User: The target is small ubiquitin-related modifier (SUMO) from Ecdysozoa: MADDQKPDAGDAGSEYIKLKVVGQDSNEIHFRVKMTTQMGKLKKSYSERVGVPVTSLRFLFDGRRINDDETPKQLEMENDDVIEVYQEQTGGN

The starting design is an 86-residue minibinder: SEEDEEIENEPVNLNDFMDVAEEMPNEFYIMIQDVSDKLDLKKMTFKQVIEYMRKNYPEKAKYYDKFEKKYKEKRKEKRREEEEQQ

Where do they meet?

Model: The site spans the target's strand residues Tyr16 and His30 to Lys34, a nearby loop, and a helix bearing Lys41, Lys44, Ser45, Glu48 and Arg49. The binder's second helix covers target Tyr16, and its third lies along both strand and helix. All structures and binding changes here are computational predictions, not observations.

User: Binder Glu83, in helix 5, has no stable target contact. What does mutating glutamate 83 to arginine do?

Model: Predicted binding is essentially unchanged, so the starting design remains the incumbent, the best so far. Arginine finds no partner either, which probably explains the indifference to charge.

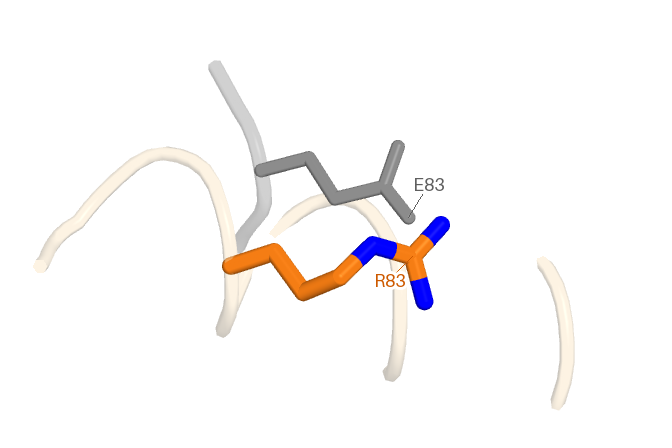
Glutamate 83 to arginine, old side chain gray and new orange, with no target residue (otherwise blue) near enough to draw. These views use one predicted model apiece and draw its polar contacts as dashes; the discussion ignores those that don't recur across predictions.

User: Binder Asp34, in helix 3, grazes target Arg49. What about aspartate 34 to proline?

Model: This candidate is a far poorer predicted binder, with no reliable placement on the target. Proline lacks a backbone amide hydrogen and probably disrupts the helix.

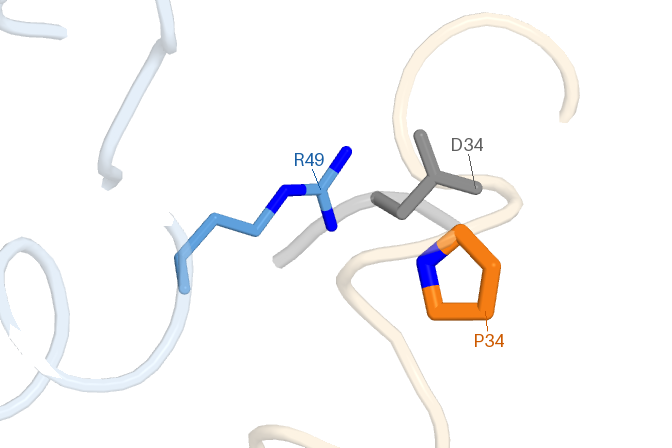
Aspartate 34 to proline, overlaid on the earlier pose beside target Arg49.

User: Binder Met24, in a loop, brushes target Lys41. And methionine 24 to phenylalanine?

Model: Predicted binding holds level, and the incumbent stays. The ring makes no lasting contact, suggesting a peripheral position, though contacts elsewhere with target Thr37 and Ser45 lapse.

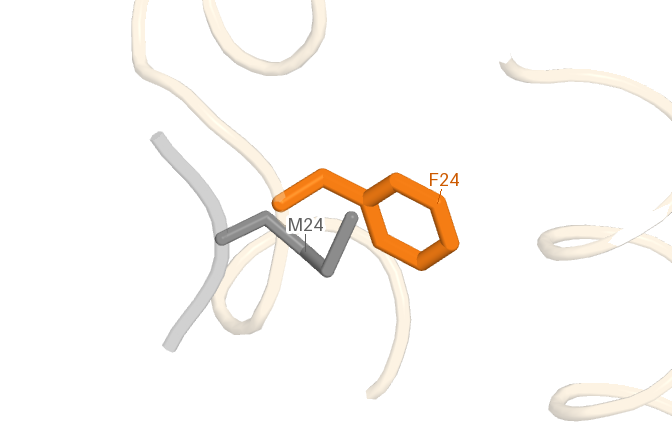
Methionine 24 to phenylalanine, with no target residue near enough to draw.

User: Binder Gln33, in helix 3, rests against target Phe31 and Arg32 and hydrogen-bonds to the Arg32 backbone. How does glutamine 33 to isoleucine fare?

Model: It is predicted to diminish binding sharply, and no dependable pose emerges. Isoleucine's side chain cannot hydrogen-bond, so an anchor on the target's strand is probably lost.

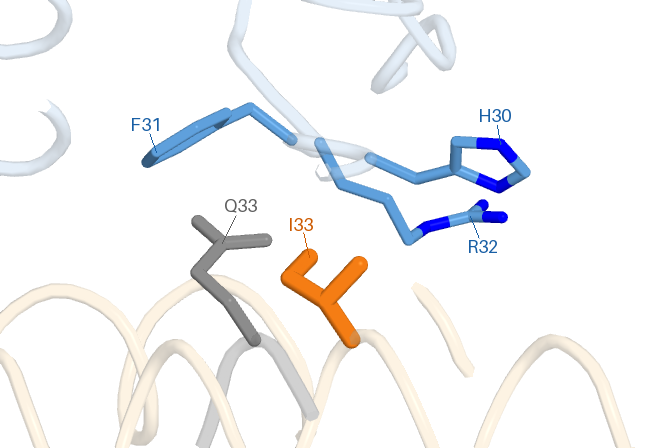
Glutamine 33 to isoleucine, with target His30, Phe31 and Arg32.

User: Binder Glu22, in helix 2, hydrogen-bonds to target Thr37 and, through its backbone, Lys41. The backbone of binder Ser36, in helix 3, bonds to target Arg32. What of glutamate 22 to tyrosine with serine 36 to tryptophan?

Model: The pair makes a poorer predicted binder. Tyr22 lies against target Lys41, and Trp36 against target Tyr16 and Arg32, but the binder shifts and its Asn15 and Ile30 lose their packing. Added bulk may displace it, though neither mutation can be singled out.

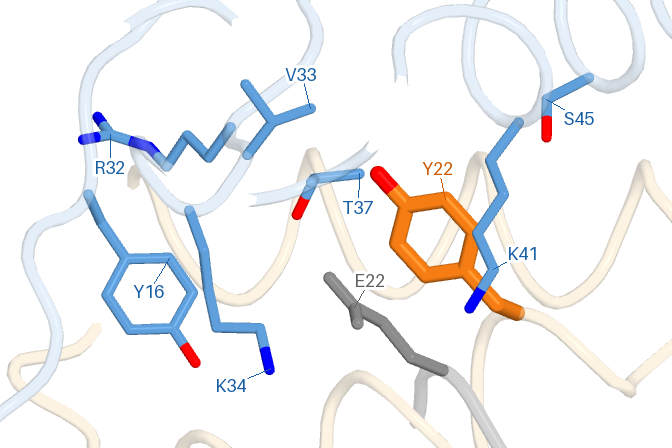
Glutamate 22 to tyrosine, with target residues including Tyr16, Thr37 and Lys41.

User: Binder Asp37, in helix 3, touches and hydrogen-bonds to target His30. What follows from aspartate 37 to lysine?

Model: Binding is predicted to diminish, and the pose becomes uncertain. A long, positive side chain probably cannot replace the short hydrogen-bond acceptor facing that histidine.

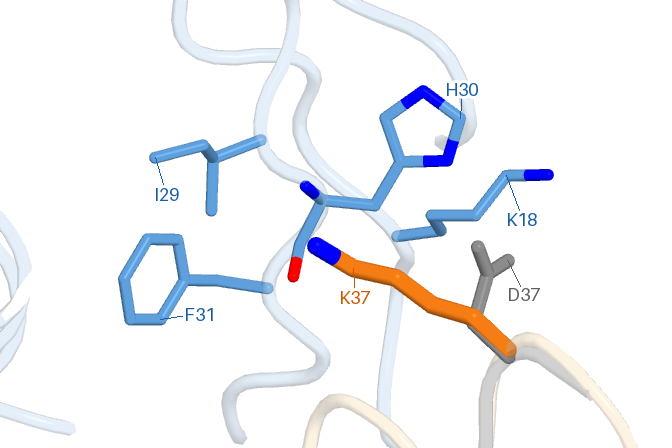
Aspartate 37 to lysine, overlaid on the earlier pose near target Lys18, Ile29, His30 and Phe31.

User: Binder Glu22 bonds to target Thr37 and Lys41. What about glutamate 22 to aspartate?

Model: Predicted binding is about the same, so glutamate stays. The pose shifts, and Asp22 nestles against target Lys41, keeping the backbone bond and adding a salt bridge. Losing the Thr37 bond may offset that gain.

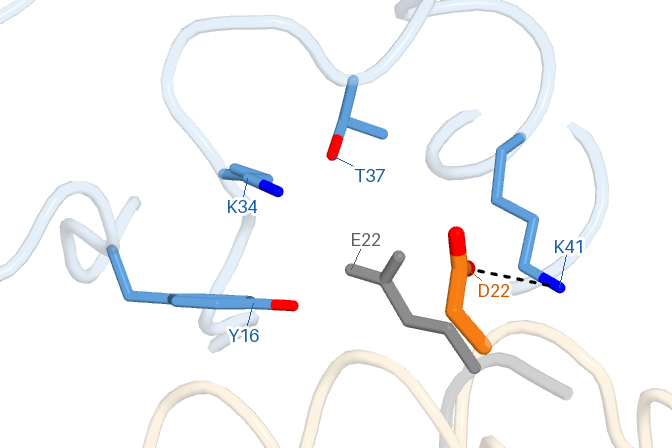
Glutamate 22 to aspartate, with target Tyr16, Lys34, Thr37 and Lys41.

User: Binder Met18, in helix 2, leans on target Tyr16. And methionine 18 to aspartate?

Model: That gives a poorer predicted binder, without a trustworthy pose. The aromatic ring probably prefers a flexible, nonpolar neighbour to a short, charged one.

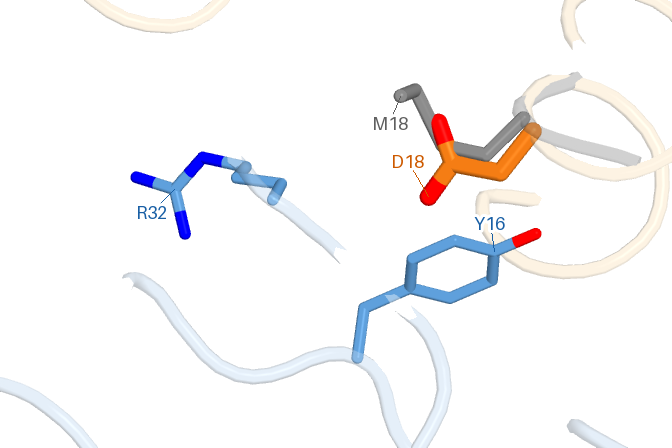
Methionine 18 to aspartate, overlaid on the earlier pose near target Tyr16 and Arg32.

User: In helix 3, binder Ile30 touches target Ser45, while binder Gln33 engages target Phe31 and Arg32. What about isoleucine 30 to valine with glutamine 33 to asparagine?

Model: Together they are predicted to boost binding, and this candidate becomes the incumbent. Val30 meets target Ser45 and Arg49, while Asn33 keeps the Phe31 packing and the bond to the Arg32 backbone. Binder Tyr29 now bonds to that backbone too, and binder Met18 reaches Arg32, although binder Asn15 leaves target Tyr16 and binder Glu22 leaves target Thr37. Shorter side chains may let the helix settle closer, but their separate contributions are unknown.

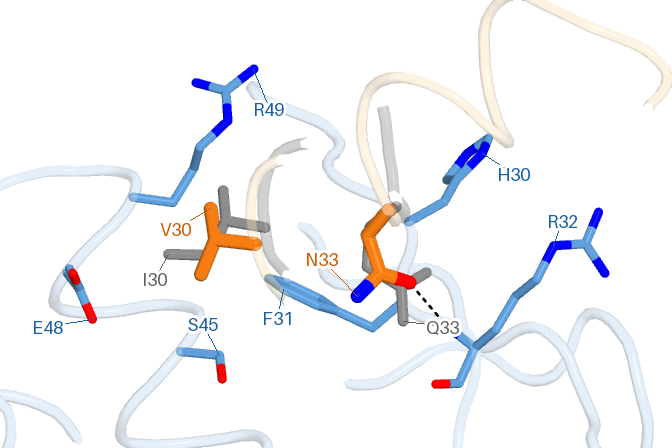
Isoleucine 30 to valine and glutamine 33 to asparagine, with target residues including Phe31, Arg32, Ser45 and Arg49.

User: Binder Glu22 now rests on target Tyr16. What does glutamate 22 to aspartate do here?

Model: It yields a better predicted binder and is carried forward. Asp22 makes a backbone hydrogen bond and a salt bridge to target Lys41. The same mutation was neutral earlier, so its value apparently depends on how the neighbouring helix sits.

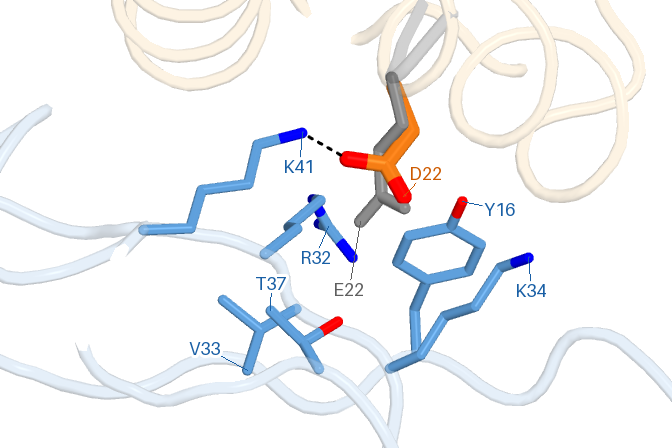
Glutamate 22 to aspartate, with target residues including Tyr16, Lys34 and Lys41.

User: In this incumbent, binder Asp34 forms a salt bridge with target Arg49. How about aspartate 34 to tyrosine?

Model: Binding is predicted to diminish greatly. Tyrosine lies against Arg49 but carries no charge, suggesting that packing cannot replace the ion pair.

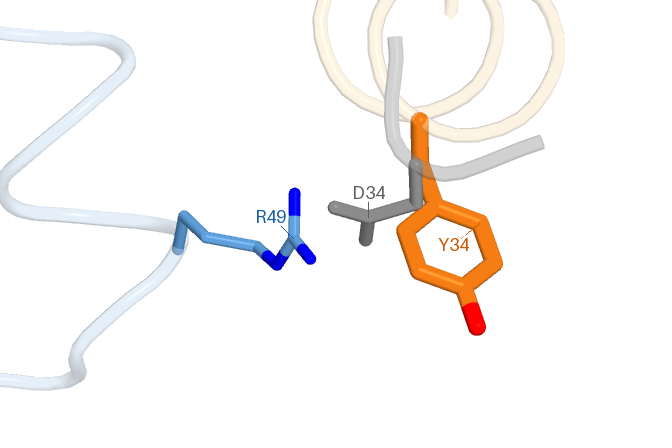
Aspartate 34 to tyrosine, beside target Arg49.

User: Binder Asp22 pairs with target Lys41, and binder Val30 touches target Ser45 and Arg49. What of aspartate 22 to tryptophan with valine 30 to leucine?

Model: This candidate is a poorer predicted binder. Trp22 contacts target Val33 and Lys41 without the salt bridge, and Leu30 contacts target Phe31 and Arg49. The binder moves: its Tyr29 leaves the target helix and its Asn33 loses the bond to the strand. Either larger residue could be responsible.

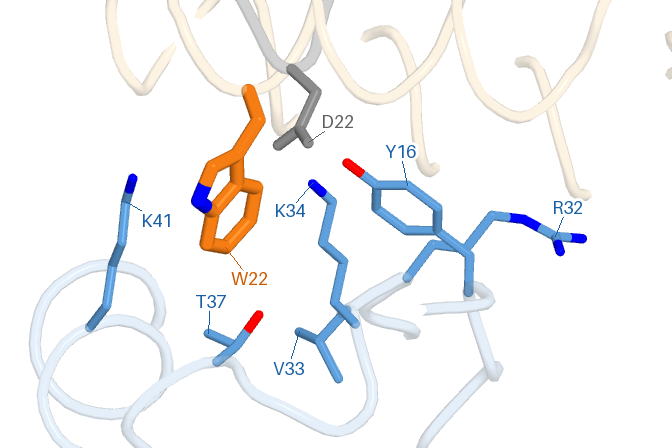
Aspartate 22 to tryptophan, with target residues including Tyr16, Val33 and Lys41.

User: Binder Asn26, in helix 3, hydrogen-bonds to target Ser45 and Glu48. And asparagine 26 to leucine?

Model: The mutation is predicted to boost binding and joins the incumbent. Leucine fits against target Lys44 and Ser45, while binder Tyr29 loses touch with Ser45. Lysine's long hydrocarbon stem offers a nonpolar surface, and covering it may be worth more than hydrogen bonds that compete with water.

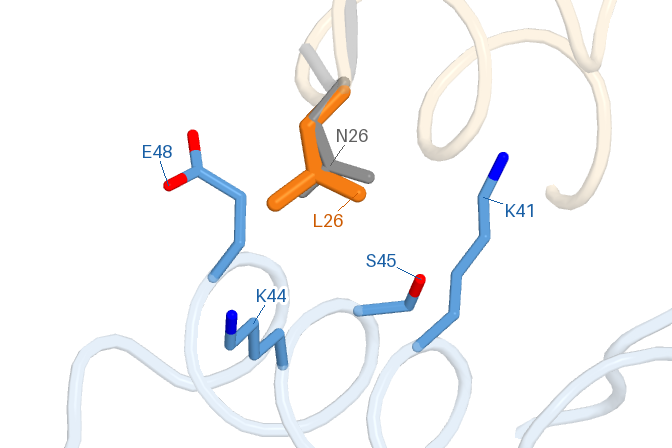
Asparagine 26 to leucine, the old binder overlaid on the new pose, with target Lys41, Lys44, Ser45 and Glu48.

User: Binder Asp34 both presses against target Arg49 and pairs with its charge. What about aspartate 34 to histidine?

Model: The result is a poorer predicted binder. Histidine, mostly neutral, only skims Arg49, again pointing to a need for negative charge.

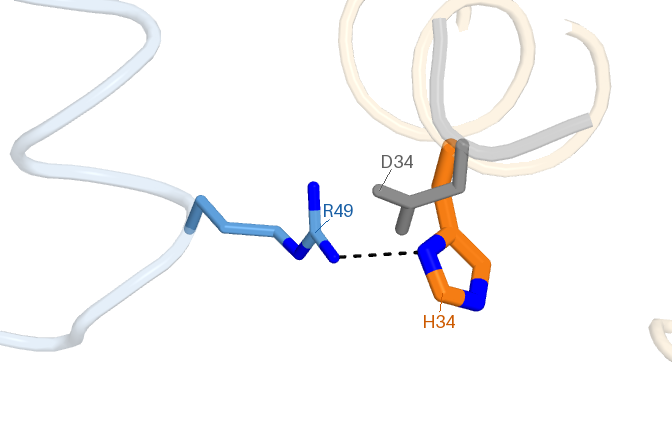
Aspartate 34 to histidine, beside target Arg49.

User: Binder Asn15, in helix 2, hydrogen-bonds to target Ser14, and binder Asn33 holds target Phe31 and the Arg32 backbone. How does asparagine 15 to glutamine with asparagine 33 to isoleucine fare?

Model: It is a much poorer predicted binder. Gln15 adds contacts with Ser14, and Ile33 still touches Phe31, but target Arg32 loses its backbone bond to position 33 and its contacts with binder Met18 and Ser36. Isoleucine is the likelier cause given its earlier result, though this pair does not isolate it.

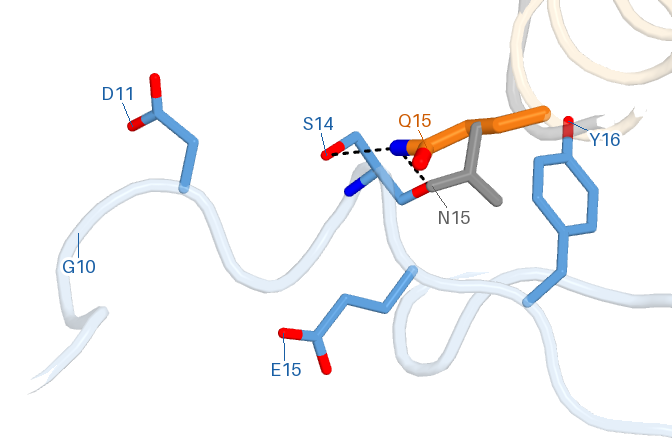
Asparagine 15 to glutamine, with target residues including Ser14, Glu15 and Tyr16.

User: Binder Asp22 has a salt bridge and a backbone bond to target Lys41. What does aspartate 22 to asparagine do?

Model: It is predicted to diminish binding. Asparagine hydrogen-bonds to target Tyr16 and Lys41 but cannot form the salt bridge. Since the shapes are so similar, charge probably makes the difference.

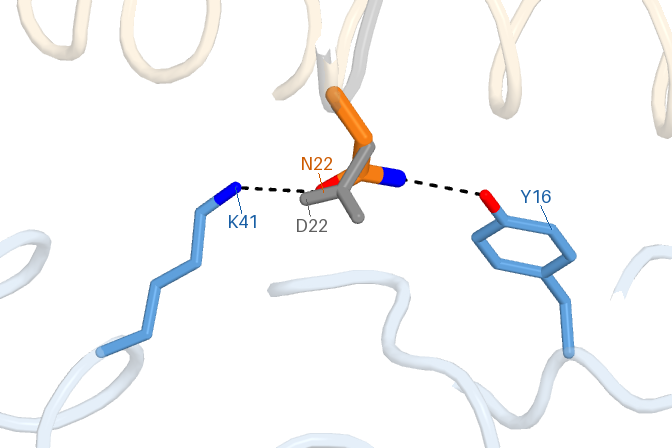
Aspartate 22 to asparagine, with target Tyr16 and Lys41.

User: Binder Tyr29, in helix 3, lies on target Lys41 and bonds to the target's Arg32 backbone. And tyrosine 29 to phenylalanine?

Model: A poorer predicted binder results. The ring still meets Lys41, but the hydrogen bond goes with the hydroxyl, which likely helps tether the binder to the strand.

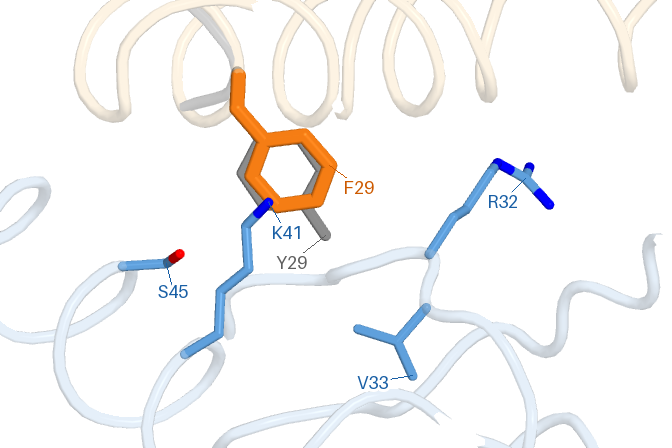
Tyrosine 29 to phenylalanine, with target Arg32, Val33, Lys41 and Ser45.

User: Binder Asn33 engages target Phe31 and the Arg32 backbone, and binder Ser36 also bonds to Arg32. What about asparagine 33 to phenylalanine with serine 36 to alanine?

Model: Together they are predicted to diminish binding severely. Phe33 covers Phe31 and Arg32, while Ala36 hardly reaches Arg32. Both hydrogen bonds vanish, as does the one from binder Tyr29. That lost network probably matters, though the blame cannot be divided.

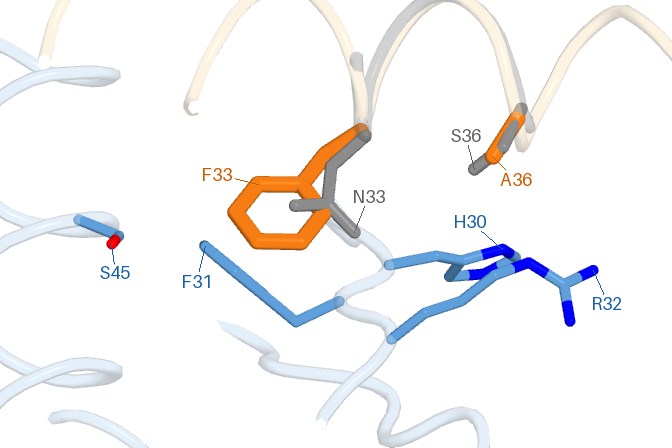
Asparagine 33 to phenylalanine and serine 36 to alanine, with target His30, Phe31, Arg32 and Ser45.

User: Binder Asn15 hydrogen-bonds to target Ser14. What of asparagine 15 to arginine?

Model: Predicted binding scarcely moves, and the incumbent stays. Arginine only brushes target Ser14, Glu15 and Tyr16, while binder Leu26 gains contact with target Lys41. The Ser14 bond seems dispensable.

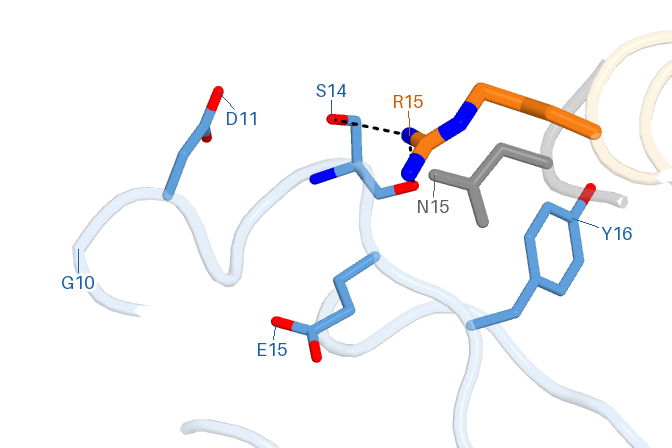
Asparagine 15 to arginine, with target residues including Ser14, Glu15 and Tyr16.

User: Which design comes out best overall?

Model: It combines glutamate 22 to aspartate, asparagine 26 to leucine, isoleucine 30 to valine and glutamine 33 to asparagine. It is a far better predicted binder than the start, with a confidently modelled interface.

Its sequence is: SEEDEEIENEPVNLNDFMDVADEMPLEFYVMINDVSDKLDLKKMTFKQVIEYMRKNYPEKAKYYDKFEKKYKEKRKEKRREEEEQQ

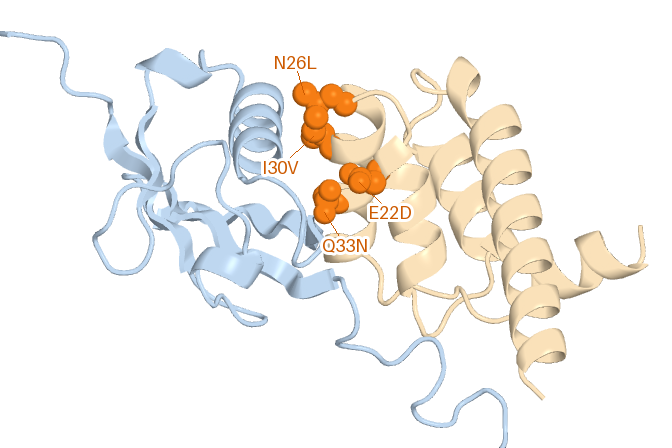
The final complex, target pale blue and binder pale orange, with side chains that differ from the start as orange spheres.

User: What does this target want from a binder?

Model: Along the target's strand, the predictions favor hydrogen-bonding side chains: binder Tyr29 and Asn33 for the backbone of target Arg32, and binder Asp37 for target His30. Binder Ser36 may help, though it is never changed alone. Target Tyr16 suits a nonpolar partner such as binder Met18. It also contacts binder Asp19, which pairs with target Lys34 but is untested.

Along the target's helix, they favor aspartates at binder positions 22 and 34, facing target Lys41 and Arg49. Between these go modest nonpolar residues: Leu26 and, at least alongside Asn33, Val30. Binder positions 15, 24 and 83 look tolerant.

The predictions argue against proline within helix 3, a charge like aspartate's at 18 or lysine's at 37, and trading the salt bridges or the hydrogen bonds to the strand for hydrophobic bulk.